# Reading a nanobody interface on a SUMO-like domain

The binder covers a run of exposed strands, the end of a neighbouring helix and nearby loops on a Rad60/SUMO-like domain-containing protein from Apis. Nothing here was tested in the lab: structures and binding effects alike are model predictions.

Target: MILNNVMEKNDNNICMIKIQTTNKKNLTIFVKRDENFKTLLEKCAQEFNIEKSKIKLYFDGELIAVMDTPDSLEIEDEACFDLQFFFLINIYN

Starting nanobody: QVQLVESGGGLVQAGGSLRLSCAASGSISDSDVMGWYRQAPGKERELVAAIMGGDITKYADSVKGRFTISRDNAKNTVYLQMNSLKPEDTAVYYCNFERQRISPDDPGENVYWGKGTPVTVSS

Predicted complex (target, then binder):
Amino acid sequence: MILNNVMEKNDNNICMIKIQTTNKKNLTIFVKRDENFKTLLEKCAQEFNIEKSKIKLYFDGELIAVMDTPDSLEIEDEACFDLQFFFLINIYN
Amino acid sequence: QVQLVESGGGLVQAGGSLRLSCAASGSISDSDVMGWYRQAPGKERELVAAIMGGDITKYADSVKGRFTISRDNAKNTVYLQMNSLKPEDTAVYYCNFERQRISPDDPGENVYWGKGTPVTVSS
């Protein structure tokens, strides 16, 4: 029944990411290490019940590249990302 | 506005077991994240285990296979079963609760900590 390499690899394949906001809200998001950050952005939008176009994510002060993954940036558990709410209206209709 | 009360800590001999409980004063949903952290004297607080939903878990490497996190939403409680305890597990253990699905406009913070429960493992 046990498990072993498969079970341990599944645990190591999950990355726990911390999201900080300027509104003092904090989220913990679990993603796979080989998933690109498009998924992370979608989960953040879902957790705040807001459109993706109204948020931006930064890591180490730089806007994330949505095609990067936790593995491509060597992200460790509890890595902290900054989420910024984009309140501007003015993207043209 | 969520209070967390840990219980179950104490003194135990190496190889023994303890079960920590953390009761929350408010409702817990499957989307919320709960966890256990610990801080030994002179060290930084570190993650021990976290759980979201019934089956998404993350453990520190040092406790895998020995500790199990679980939750009972009907009782607003999260548990940490600690088996095969080692002196290196000696620390104050803190419950952590993180409310999810929050409006960015809601006032206040969404992360809550308990006061901690000490665990001492003697050799």

Numbering is sequential along each chain, not by an antibody scheme. Every substitution is made in the binder, on the best design so far, called the parent sequence.

## I102L

What does I to L at position 102, in CDR3, do? Predicted binding is essentially unchanged, so the parent sequence stays. Both isomers lie against target K25 and F48 and form a backbone hydrogen bond with E47. Leucine also reaches target L27, while binder R101 stops resting on E47.

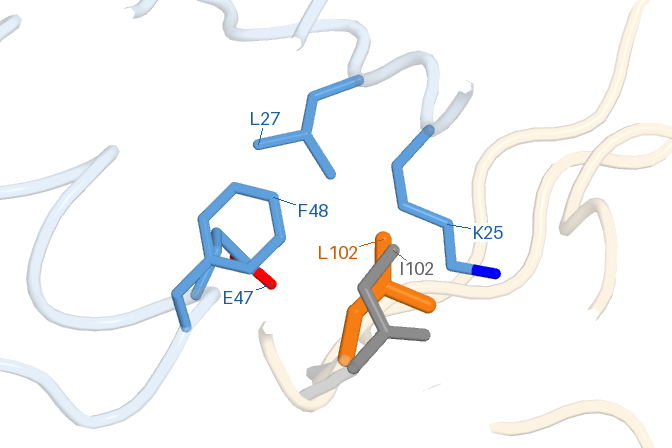
I102L beside target K25, L27, E47 and F48, with the old side chain gray, the new one orange and the target blue. In every panel, a dashed line is a polar contact in that particular model; the text goes by what most predictions agree on, which may be fewer bonds.

## Q100R

How does Q to R at position 100, in CDR3, fare? It is predicted to boost binding and joins the parent sequence. Glutamine only grazes the target, whereas arginine lies along L27 and E47, hydrogen-bonds to the T28 backbone and forms a salt bridge with E47. Its length and charge probably outweigh the contacts lost at binder positions 33, 101 and 102.

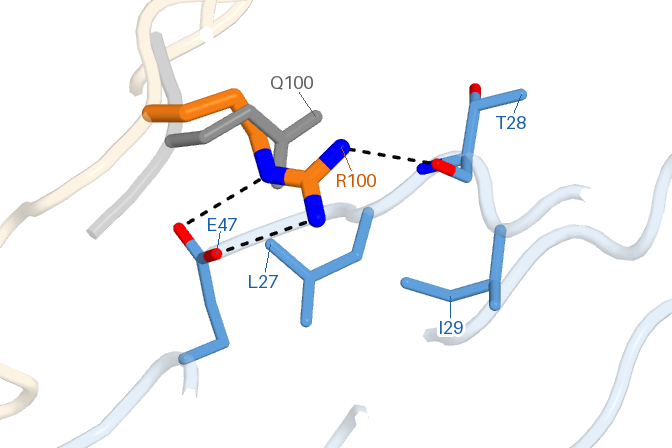
Q100R with target L27, T28, I29 and E47.

## R100N and N110E

What follows from R to N at position 100 and N to E at position 110, both in CDR3? The design is far less likely to bind, by the model, and is dropped. No reliable placement emerges. Asparagine cannot keep the salt bridge to target E47, and N110 had touched target K25 and N26, so either change could be responsible.

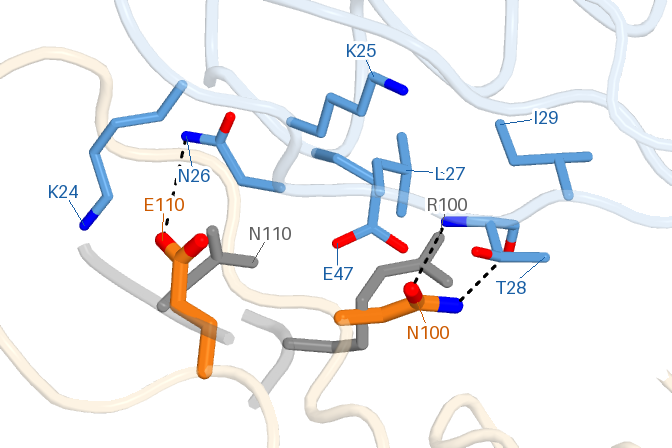
R100N and N110E with target K24 through I29 and E47.

## M52H and I102L

Does M to H at position 52, in CDR2, matter alongside I to L at position 102? The modelled interface improves, and both enter the parent sequence. Histidine, like methionine, rests on target F30, and leucine adds target F48 to the K25 contact. L102 alone was neutral in an earlier background, but H52 is never tried alone, so the credit stays shared.

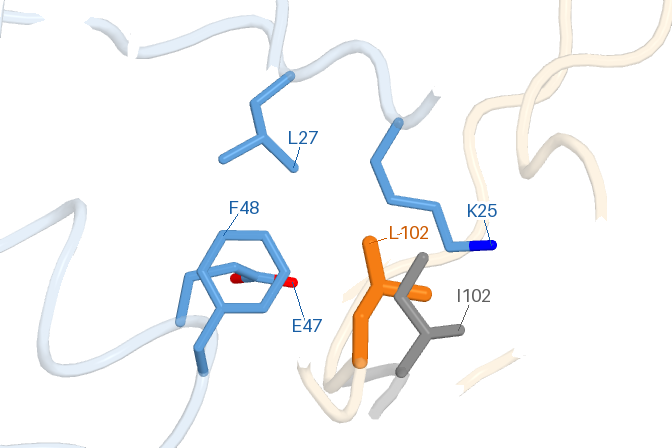
I102L near target K25, L27, E47 and F48.

## L102S

What about L to S at position 102? This is predicted to diminish binding and is not kept. Leucine sits against target F48 and K25, which serine merely brushes. Lost nonpolar bulk is the likely cause, despite a new hydrogen bond from binder Y37 to target E78.

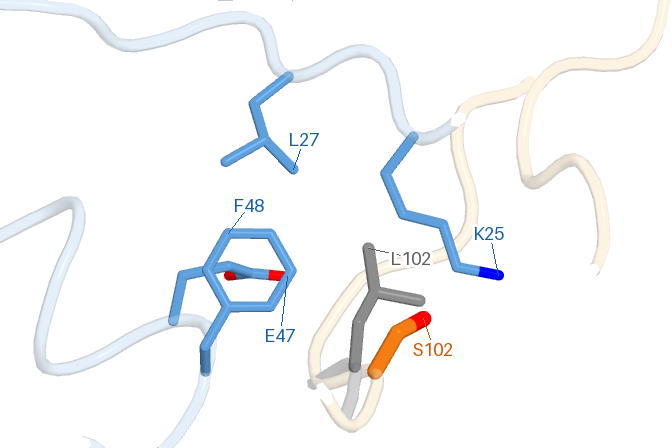
L102S near target K25, L27, E47 and F48.

## L102G and S103A

Suppose CDR3 takes L to G at position 102 and S to A at position 103? The modelled interface deteriorates sharply, and the parent sequence stands. Neither new residue holds a lasting contact, and binder R101 loses its backbone hydrogen bond to target E47. S103 was only marginally engaged, so the missing leucine and a floppier loop are plausible causes.

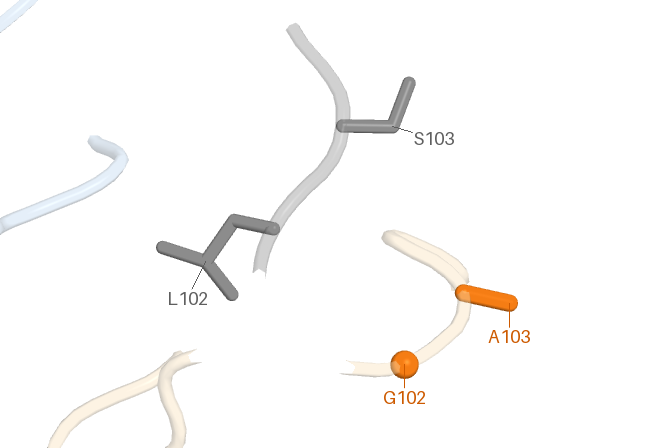
L102G and S103A, with the old binder laid onto the new pose and no target residue close enough to draw.

## G108P

What happens with G to P at position 108, in CDR3? Predicted binding falls steeply, so glycine stays. Its backbone hydrogen bond to target K25 disappears, and proline only skims N23, K24 and K25. Proline lacks an amide hydrogen and restricts the backbone, either of which could break that bond.

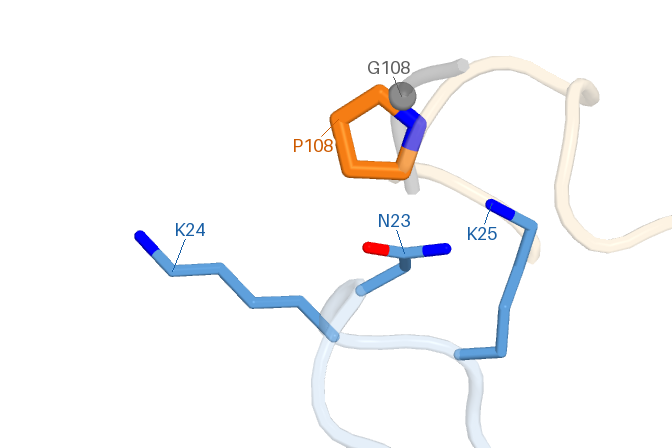
G108P beside target N23, K24 and K25.

## S103Y and N110Y

How does CDR3 respond to S to Y at position 103 and N to Y at position 110? By the model, binding becomes much less likely, and both are discarded. Y103 reaches target N49, and Y110 keeps the K25 contact but loses the hydrogen bond to the N26 backbone. Binder R101 and G108 also lose backbone bonds, suggesting that the rings displace the loop.

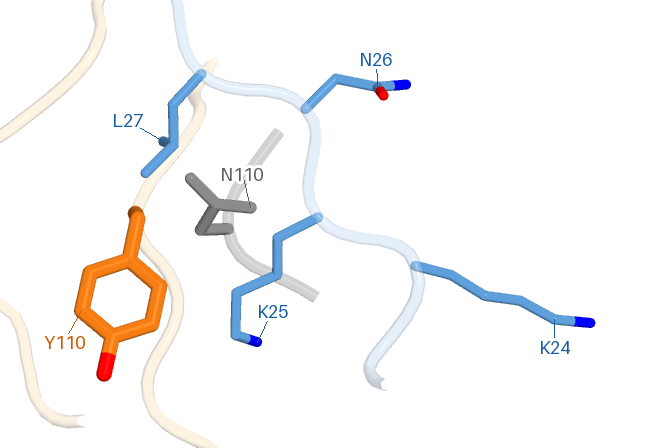
N110Y with target K24, K25, N26 and L27.

## R101H and L102P

And R to H at position 101, in CDR3, with L to P at position 102? The pair is predicted to diminish binding greatly and is set aside. Histidine keeps the backbone bond to target E47 and adds a further hydrogen bond there. However, proline gives up target F48, and binder N110 no longer leans on K25, losses that may outweigh the gain.

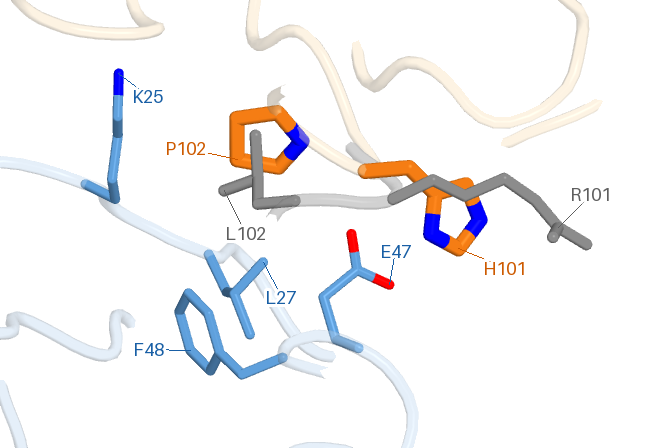
R101H and L102P with target K25, L27, E47 and F48.

## S103N and D105F

What comes of S to N at position 103 and D to F at position 105, in CDR3? The model finds binding about as likely as before, and the parent sequence stays. Position 103 remains peripheral, while phenylalanine meets target F87 where aspartate had no stable partner. An added aromatic contact need not bring a net benefit.

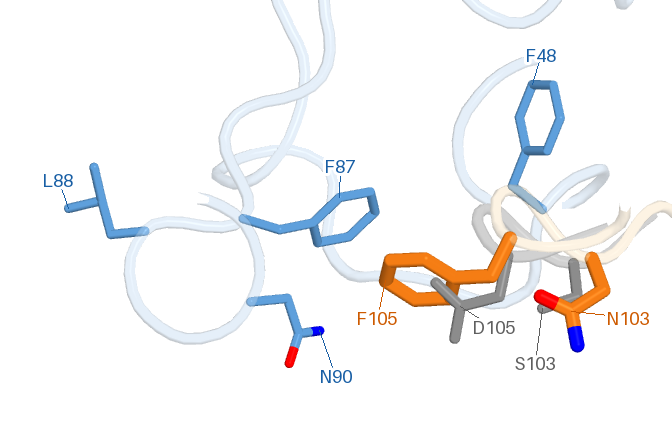
S103N and D105F with target F48, F87, L88 and N90.

## R101I and P104F

Where do R to I at position 101 and P to F at position 104, in CDR3, lead? The modelled interface deteriorates, and neither is kept. Isoleucine trades the backbone bond to target E47 for contact with K25. Phenylalanine retains target N23, F85 and F87 but loses F48, and either loss could explain the decline.

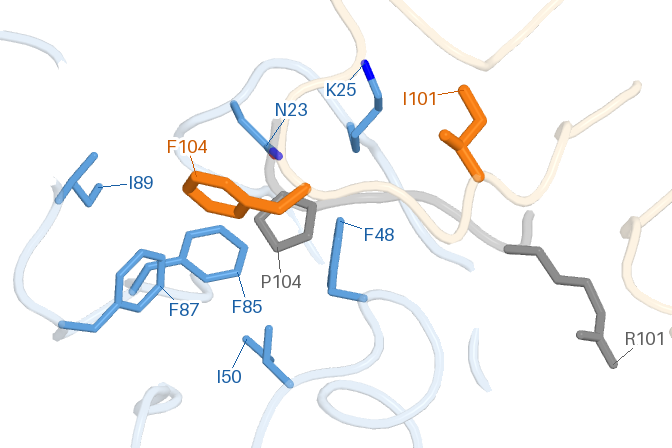
R101I and P104F with target N23, K25, F48, I50, F85, F87 and I89.

## G54P and P104I

What of G to P at position 54, in CDR2, with P to I at position 104? This design is more likely to bind, by the model, and becomes the parent sequence. I104 keeps the backbone bond to target N23 and the contacts with F48, F85 and F87, and adds I50 and L88. A branched hydrocarbon seems to suit this greasy patch. P54 makes no lasting contact but could stiffen CDR2, so neither earns sole credit.

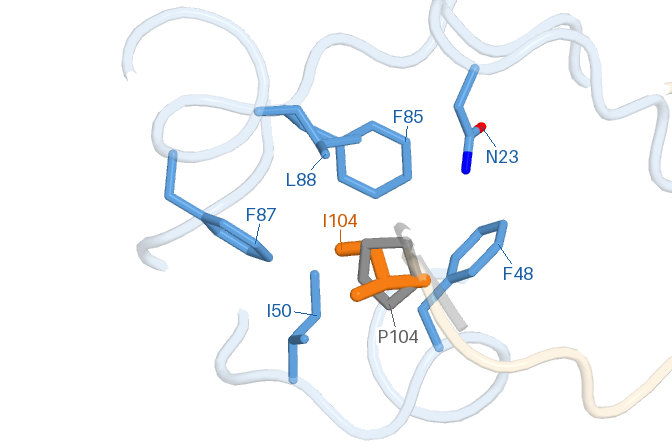
P104I among target N23, F48, I50, F85, F87 and L88.

## Y59F and R100A

How do Y to F at position 59, in CDR2, and R to A at position 100 fare? A large drop in binding is predicted, and both are dropped. Position 59, previously unengaged, gains a backbone bond to target D11. Alanine gives up target L27, T28 and the E47 salt bridge, which is probably the greater effect.

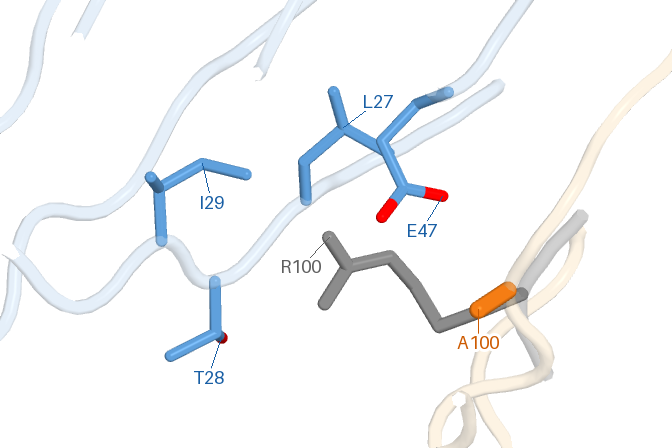
R100A with target L27, T28, I29 and E47.

## D55R and R101S

What follows D to R at position 55, in CDR2, and R to S at position 101? The modelled interface deteriorates badly, so the parent sequence holds. R55 finds target M7, where aspartate had no partner, but S101 loses the backbone bond to target E47. The whole binder shifts, making the cause hard to assign.

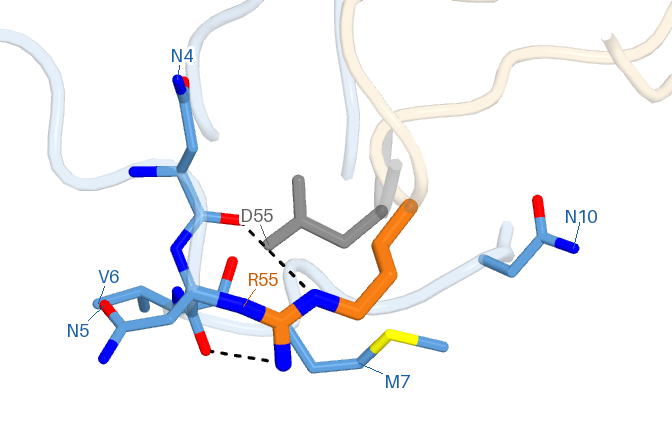
D55R near target N4, N5, V6, M7 and N10.

## V33M and I56D

What if CDR1 takes V to M at position 33 and CDR2 takes I to D at position 56? Binding is far less likely, by the model, and the pair is rejected. Both original residues rest on target F30, and the variant has no dependable placement. Methionine may crowd the ring, or aspartate may put a charge against it.

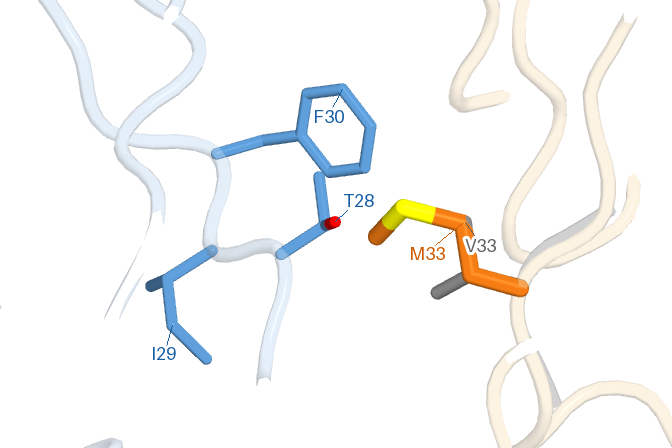
V33M near target T28, I29 and F30, with the variant laid onto the earlier design's pose.

## E98K

What does E to K at position 98, in CDR3, do? It is predicted to diminish binding severely, and glutamate stays. E98 touches target L27 and hydrogen-bonds to both the backbone and side chain of T28. Lysine, which cannot accept such bonds, merely lies against T28. The binder shifts, and its Y37 loses a hydrogen bond to target K18.

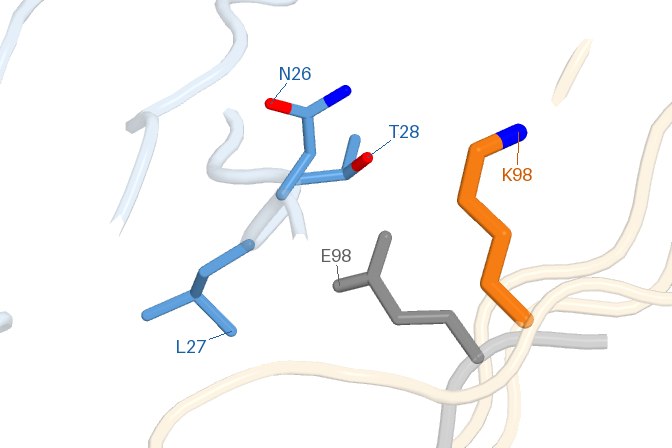
E98K with target N26, L27 and T28.

## Y59F and N110T

How does Y to F at position 59 do with N to T at position 110? Predicted binding drops a long way, and neither is carried forward. Position 59 has no steady partner either way. Threonine, perhaps too short, loses the bond to the target N26 backbone and only grazes K25, which binder L102 also releases. Y59F is never tried alone, so it may contribute.

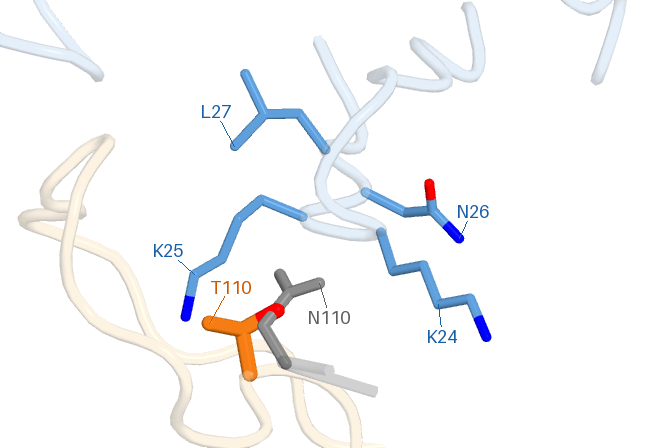
N110T with target K24, K25, N26 and L27.

## What this target wants

The best design carries M52H, G54P, Q100R, I102L and P104I. It is predicted to be far more likely to bind than the start, with a confidently modelled interface.

Final nanobody: QVQLVESGGGLVQAGGSLRLSCAASGSISDSDVMGWYRQAPGKERELVAAIHGPDITKYADSVKGRFTISRDNAKNTVYLQMNSLKPEDTAVYYCNFERRRLSIDDPGENVYWGKGTPVTVSS

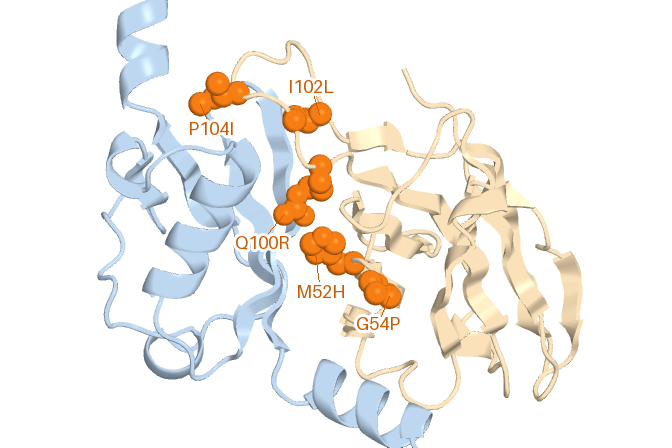
The whole final complex, with the target pale blue, the binder pale orange and side chains that differ from the start as orange spheres.

The predictions favor a CDR3 that hydrogen-bonds along the target's exposed strand. That means glutamate at position 98 for target T28, arginine at 100 to bridge T28 and E47, glycine at 108 for K25 and, less certainly, asparagine at 110 for N26. They also favor leucine or isoleucine at 102 beside target K25 and F48, and probably isoleucine at 104 for the patch formed by F48, I50, F85, F87 and L88. Binder V33, H52 and I56 cover target F30 with uncharged side chains.

The model disfavors lysine at 98, serine at 102 and proline at 108. Evidence from paired substitutions also argues against shortening R100, replacing R101 or N110, and adding bulk or charge around target F30.